The site on this target, a VapA/VapB family virulence-associated protein from Caproicibacter fermentans, poses a mixed chemical problem. Its strands expose greasy side chains and glycines next to polar and charged groups, so a binder must cover nonpolar surface without stranding the hydrogen-bonding partners beside it. All structures and outcomes here are computed with a model, and none is measured.

Target sequence: MNEHETQGRILSDLRKALRPKMSTIEIDYFMQDIKFTSTKYPGDFSIIDVIFYQQWKVHIHDFKQYFSGDAGGIAGLGFGCGSGYLYTDDIEKLFRETKTFYWFSAEIVYYSIYFLGEKSKLLGHFQAYGGAPSVGGTGGGSGSWK

Starting minibinder, 69 residues: SPEEERVFRRNLDRLQELYEEFVRLLGGNDPELRRMAEEALRHIAAGDPEAARRALDALERKLEEARRQ

Co-folded model of the target and the binder:
Amino acid sequence: MNEHETQGRILSDLRKALRPKMSTIEIDYFMQDIKFTSTKYPGDFSIIDVIFYQQWKVHIHDFKQYFSGDAGGIAGLGFGCGSGYLYTDDIEKLFRETKTFYWFSAEIVYYSIYFLGEKSKLLGHFQAYGGAPSVGGTGGGSGSWK
Amino acid sequence: SPEEERVFRRNLDRLQELYEEFVRLLGGNDPELRRMAEEALRHIAAGDPEAARRALDALERKLEEARRQ
């Protein structure tokens, strides 16, 4: 699957995941800021899923800051990890202002993490393609760059 | 209880750190180390912090051996 097709699938799957949680207007507002034309920064993520609780980490290769987050979601027991890219127009603002995140995974294809600030403003997103076994689902939680 | 939650988070943080190291060193491809990590996770999930700690100690020792090779 080429990059453009994968990005289109990511957006389609995200809309599907958000539909039971948000109105169409809220979904459109959230998704309008999801861009793949932003500066991208290589990084890695890891997740541990412990029945109704996930602990997420995202490391960006050229920076000492790392994201640490706690989420709920579809229950499981296991590990995930992978490599991907952080997309953001302002990485310093993202590091400073991230307060919450939303995640989803379409099993065996990709993991997506959306970093949110005040009033759920999208600050950036991390997309890992085909990198990790095993933790599927969707959820959200709180976290910050440390 | 607050104490039980603190121990749970500490063990989980430690496991995630060791798992990240396992991936960095070996690409996540060692069956024995994966089994040991999964065992530690099962003890954390079962709420058995002493068994979790022992499993984490064993995992850490095994990772140290791998690091020296």

The binder's first helix, including positions 8 to 23, runs from target V50 and Y53 past I48, Q55 and S46 to C81. Its second helix lies against target L77, G78 and F79. Each variant is made from, and compared with, the parent sequence, meaning the best design so far. All swaps are in the binder.

The first swap is L to Y at position 41, where the leucine rests on target I48, L77, G78 and F79. The variant ranks worse. The model cannot place it reliably, and the larger, hydroxyl-bearing ring may fit poorly against this nonpolar patch.

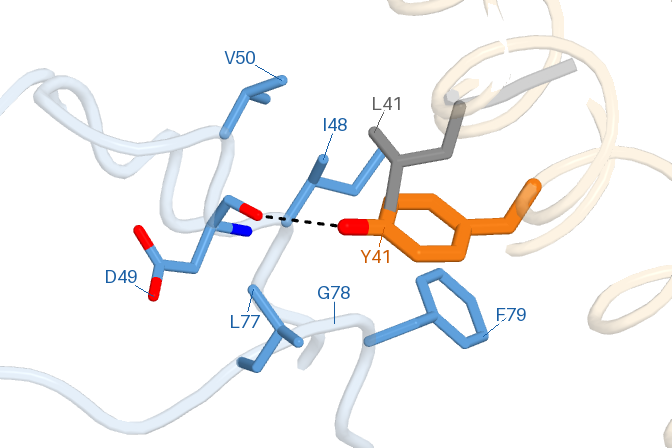
L to Y at position 41 near target I48, L77, G78 and F79, with the old side chain gray, the new one orange and target residues blue. Throughout, dashed lines are the polar contacts of just the one model drawn; the text follows the consensus of the predictions, so the two can differ.

The next variant combines R to K at position 9 with E to D at position 17. The arginine hydrogen-bonds to target Y53 and pairs with target D70, while the glutamate has no stable partner. Computed binding goes up, and both swaps are kept. K9 only grazes Y53, but D17 forms a salt bridge with target K57. That bridge may outweigh the lost contacts, though neither swap is tested alone.

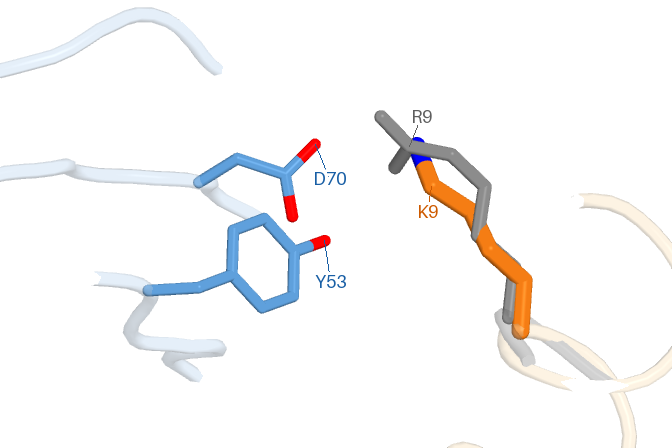
R to K at position 9, with target Y53 and D70.

E to K at position 20 comes with R to L at position 34. E20 hydrogen-bonds to target S46 and H59, and R34 makes no lasting contact. This variant is predicted to bind more weakly. Its placement is uncertain, but a lysine near target K57 could be repelled.

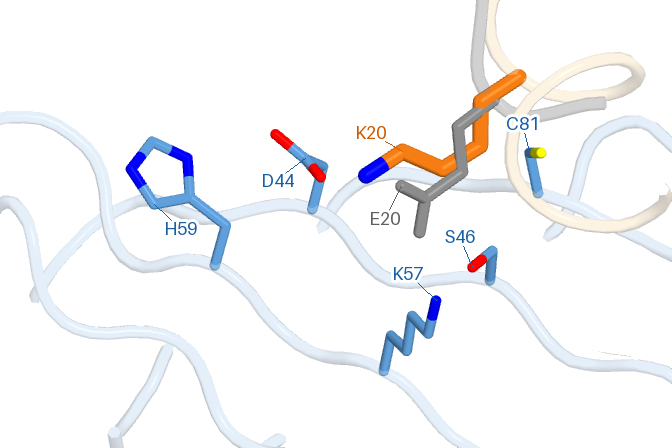
E to K at position 20, with target S46, K57 and H59.

Three swaps follow: K to R at position 9, E to D at position 20 and E to D at position 38. K9 brushes target Y53, E20 bonds to target S46 and H59, and E38 skims target F79. The combination ranks worse. R9 regains its links to target Y53 and D70, and D20 keeps both hydrogen-bond partners, but binder Q16 loses its bonds to target Q55 and binder F8 leaves Y53. Accommodating the shorter acid may shift the helix at the expense of these contacts.

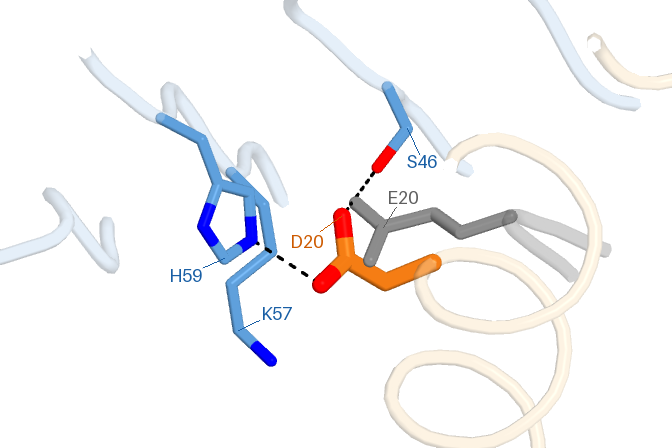
E to D at position 20, with target S46, K57 and H59.

K to R at position 9, a light contact with target Y53, is next paired with Q to L at position 16. Q16 hydrogen-bonds to the side chains and backbone of target S46 and Q55, and lies against target I48 and K57. Computed binding goes down. No dependable complex emerges, plausibly because leucine cannot supply those hydrogen bonds.

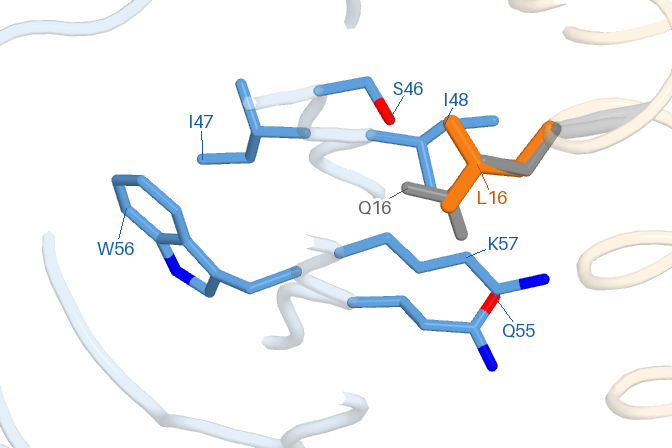
Q to L at position 16, with target S46, I48, Q55 and K57.

Another variant carries Y to W at position 19, E to D at position 20 and E to Y at position 38. Y19 covers target F79 and C81, E20 bonds to target S46 and H59, and E38 is at the fringe of F79. Binding is predicted to be weaker. Y38 settles on target G78 and F79, but W19 loses C81 and D20 loses H59. The added aromatic bulk apparently does not make up for these losses.

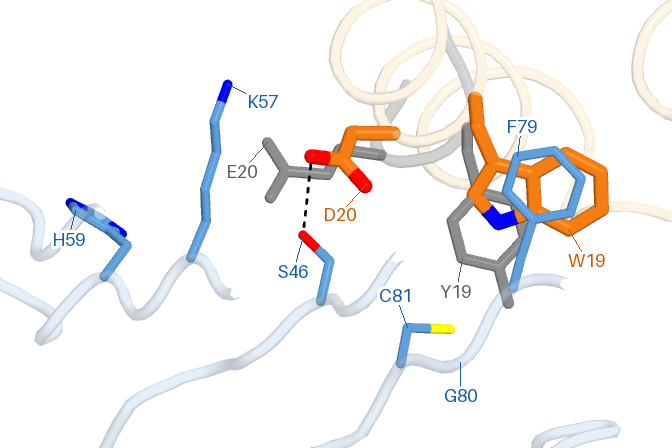
E to D at position 20 and Y to W at position 19, with target S46, H59, F79 and C81.

Y to V at position 19, made alone, replaces the ring lying on target F79 and C81. It ranks worse than the parent sequence. The binding geometry is unresolved, though in this background the smaller side chain may leave a gap.

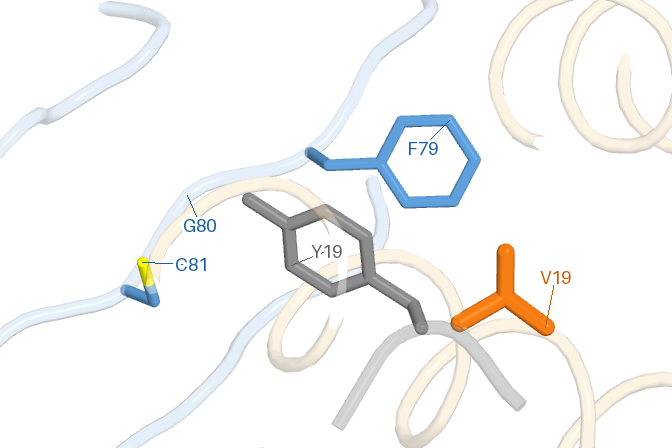
Y to V at position 19, with the variant laid onto the earlier design's pose, near target F79, G80 and C81.

L to V at position 12 is combined with A to V at position 37. L12 sits among target I48, V50, Y53 and Q55, and A37 touches target F79. The variant is predicted to bind more tightly and becomes the parent sequence. V12 gives up V50, and V37 stays on F79. Binder K9 now leans on Y53, Y19 reaches target G80 and R34 meets F79, while binder L15 and L41 leave F79. The two valines may seat the helices better, but their shares cannot be separated.

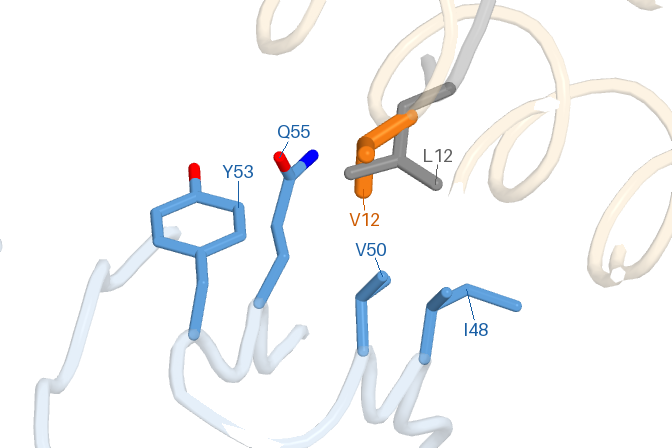
L to V at position 12, with target I48, V50, Y53 and Q55.

F to I at position 8 and V to S at position 12 alter neighbouring contacts, those of F8 with target V50 and Y53 and of V12 with target I48, Y53 and Q55. Computed binding drops sharply. The model finds no convincing arrangement. Losing a ring and introducing a hydroxyl probably undermines this hydrophobic cluster.

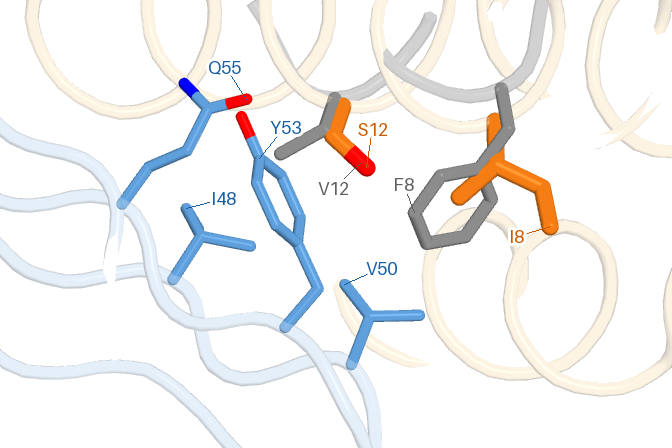
V to S at position 12 and F to I at position 8, with target I48, V50, Y53 and Q55.

D to N at position 13, Q to Y at position 16 and L to M at position 41 are made together. D13 engages target Q55 and K57, Q16 bonds to target S46 and Q55, and L41 lies on target L77 and G78. The result ranks far worse. Without a reliable structure the cause is open, but removing a salt bridge and crowding the polar site at position 16 are both candidates.

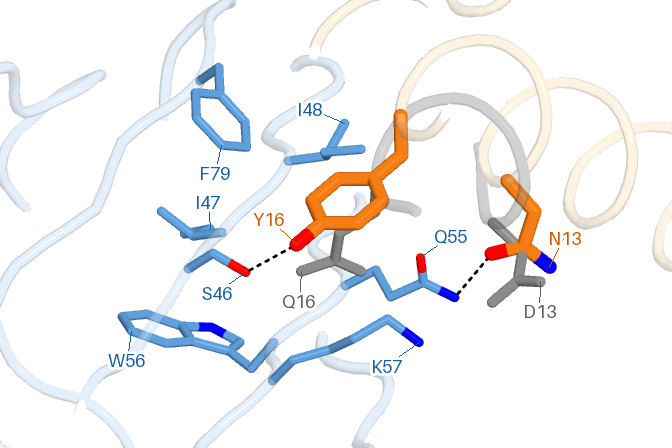
Q to Y at position 16 and D to N at position 13, with target S46, I48, Q55 and K57.

The next set is Q to N at position 16, Y to V at position 19 and V to Q at position 23. Q16 bonds to target S46 and Q55, Y19 spans target F79, G80 and C81, and V23 touches C81. Computed binding rises, and all three swaps carry forward. N16 still bonds to S46 and Q55, V19 retains F79 and C81, and Q23 extends to target G82, although binder E20 loses S46. Since V19 ranked worse alone in an earlier parent sequence, its effect seems to depend on its surroundings. Shortening positions 16 and 19 together may let the helix sit closer.

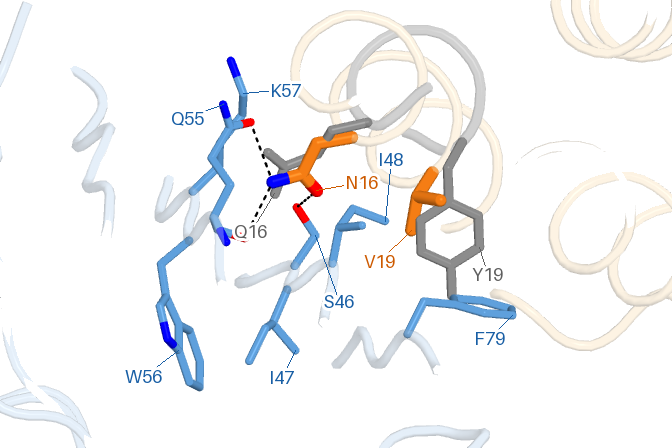
Q to N at position 16 and Y to V at position 19, with target S46, I48, Q55 and F79.

L to M at position 15, which contacts target I48, accompanies N to I at position 16, the hydrogen-bond partner of target S46 and Q55. This variant is predicted to bind much more weakly. M15 stays on I48, and I16 touches target S46, I47, I48, Q55, W56 and K57 but hydrogen-bonds to none. Binder D13 also loses its bridge to K57, while binder E20 gains one. Covering polar groups without satisfying them is a likely cost, consistent with the earlier leucine at position 16.

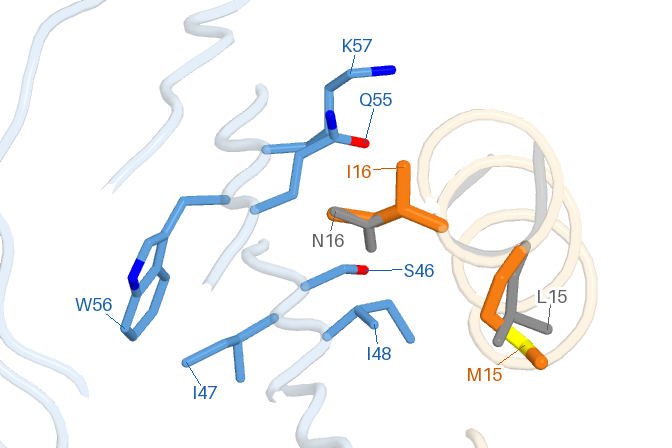
N to I at position 16 and L to M at position 15, with target S46, I48, Q55 and K57.

E to L at position 20 is a single swap of a residue that lies against target K57 and hydrogen-bonds to target H59. It ranks far better and enters the parent sequence. L20 packs against target D44, F45 and S46 instead. Binder N16 adds a backbone hydrogen bond to S46, and binder D17 closes on K57. Leucine probably fits this stretch of strand well and avoids the cost of partly burying a charge.

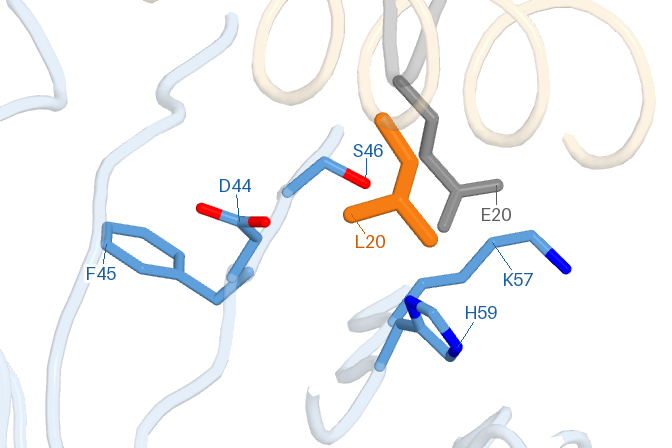
E to L at position 20, with target D44, F45, S46, K57 and H59.

D to E at position 17, L to D at position 20 and R to I at position 34 come next. D17 pairs with target K57, L20 covers target D44 to S46, and R34 rests on target F79. Computed binding falls steeply. I34 contacts F79 and target P133, but D20 turns toward target K57 and H59, and neither E17 nor binder D13 bridges to K57. The lost leucine packing and lost salt bridges probably both contribute.

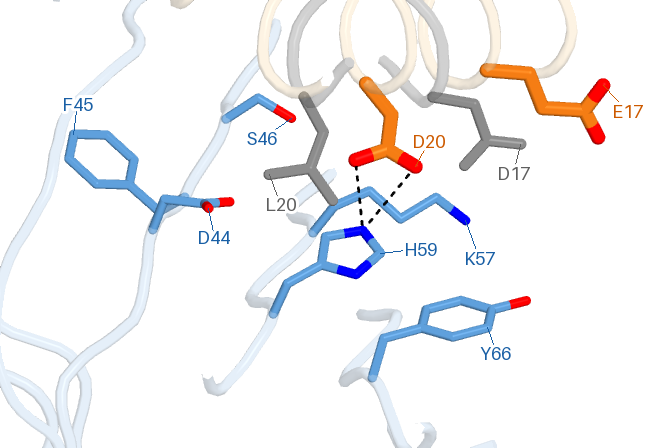
L to D at position 20 and D to E at position 17, with target D44, F45, S46, K57 and H59.

V to A at position 19 and L to A at position 20 trim side chains that touch target S46, F79 and C81, and target D44, F45 and S46, respectively. The pair ranks worse. A19 keeps only F79, and A20 makes just glancing contacts, suggesting that methyl groups are too small to fill this region.

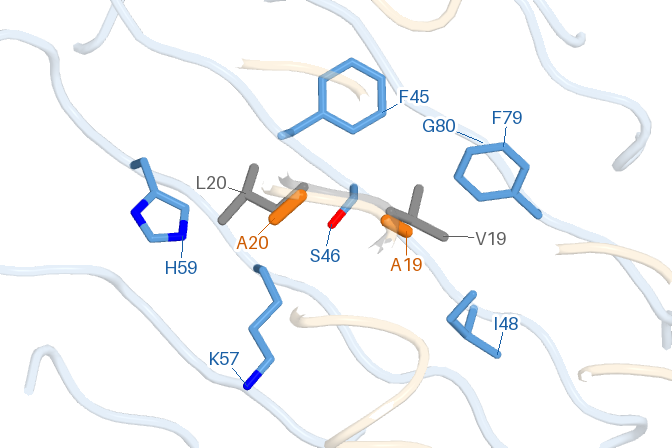
L to A at position 20 and V to A at position 19, with target F45, S46 and F79.

Q to R at position 23 is paired with A to L at position 45. Q23 now hydrogen-bonds to target D44 and the backbone of target G82, while binder A45 just reaches target V50 and L77. Weaker binding is predicted. R23 bridges to D44 and bonds to target S83, and L45 rests on V50, although the G82 bond is gone and binder L41 leaves L77. With gains and losses both present, the contacts do not clearly explain the result.

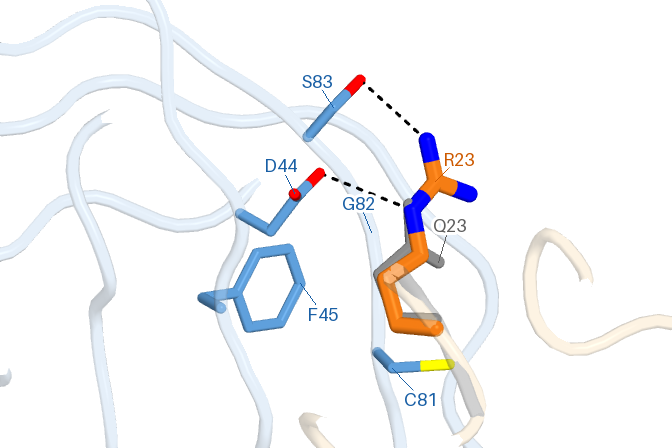
Q to R at position 23, with target D44, C81, G82 and S83.

K to H at position 9 and L to Y at position 20 replace side chains lying on target Y53 and on target D44 to S46, respectively. Computed binding goes down. H9 keeps Y53, whereas Y20 touches D44 and target H59 but loses F45 and S46. Binder D13 also parts from target Q55. The ring may be too bulky for the space that leucine occupies.

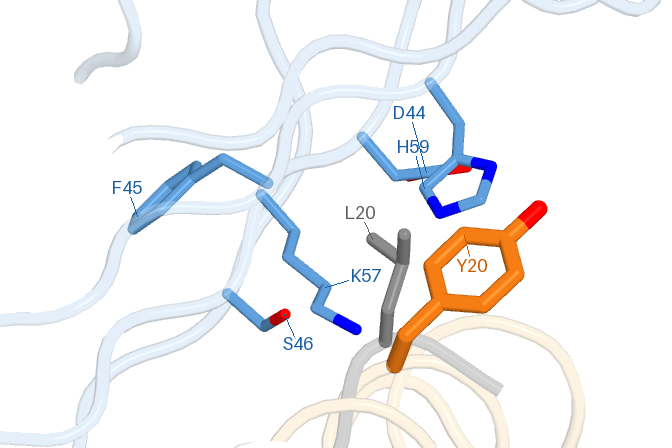
L to Y at position 20, with target D44, F45, S46 and H59.

D to A at position 13, L to R at position 20 and L to M at position 41 form another set. D13 engages target Q55 and K57, L20 covers target D44 to S46, and L41 contacts target L77 and G78. The variant ranks far worse. M41 adds target F79, but A13 and R20 hardly reach the target, and binder N16 loses its backbone bond to S46. The losses along the first helix are the likelier cause.

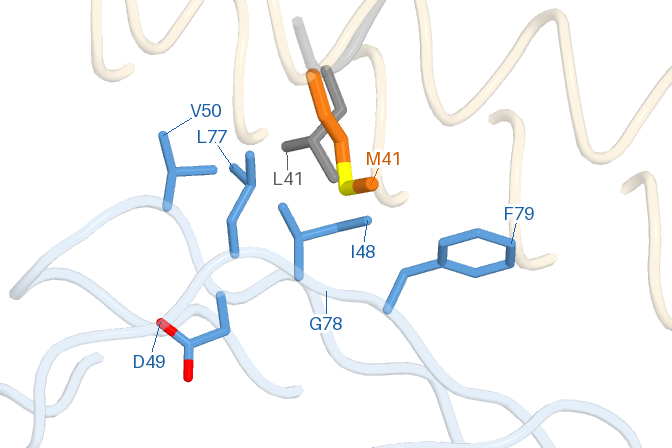
L to M at position 41, with target L77, G78 and F79.

The best design overall is the variant that introduced L20, and it also carries the swaps to K9, V12, N16, D17, V19, Q23 and V37. It ranks far better than the starting design, and its interface is predicted with confidence.

Final sequence: SPEEERVFKRNVDRLNDLVLEFQRLLGGNDPELRRMVEEALRHIAAGDPEAARRALDALERKLEEARRQ

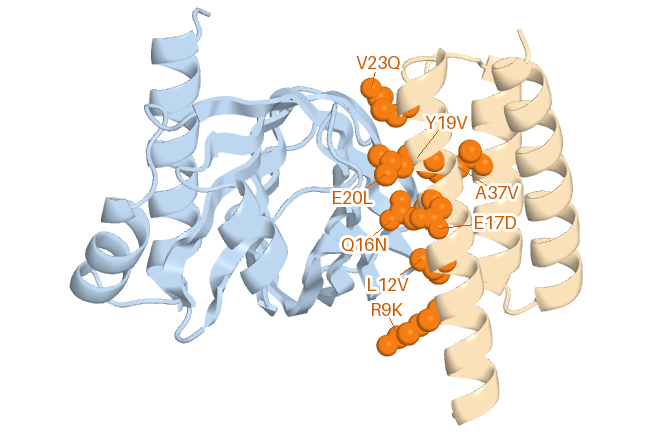
The whole final complex, with the target pale blue, the binder pale orange and side chains that differ from the start as orange spheres.

The predictions favor a first helix that alternates nonpolar packing with well-placed polar groups. The clearest preference is for leucine at position 20, against target D44, F45 and S46. Variants with a charged residue, alanine or tyrosine there fare worse. Position 16 appears to need an amide that hydrogen-bonds to target S46 and Q55, and every variant with a hydrophobic or aromatic residue there ranks lower. Aspartates at positions 13 and 17 pair with target K57, and Q23 bonds to target D44 and G82.

Around these, the favored design places hydrophobic F8, V12 and L15 over target I48, V50 and Y53. Binder V19 and V37 meet target F79, with V19 favored only in the company of other swaps, and binder L41 covers target L77 and G78. The predictions argue against tyrosine at position 41 and, less directly, against serine at position 12 or alanine at position 19. Most of these preferences rest on combined swaps, but together they favor snug, medium-sized side chains over added bulk, with the hydrogen bonds to the target's strands left intact.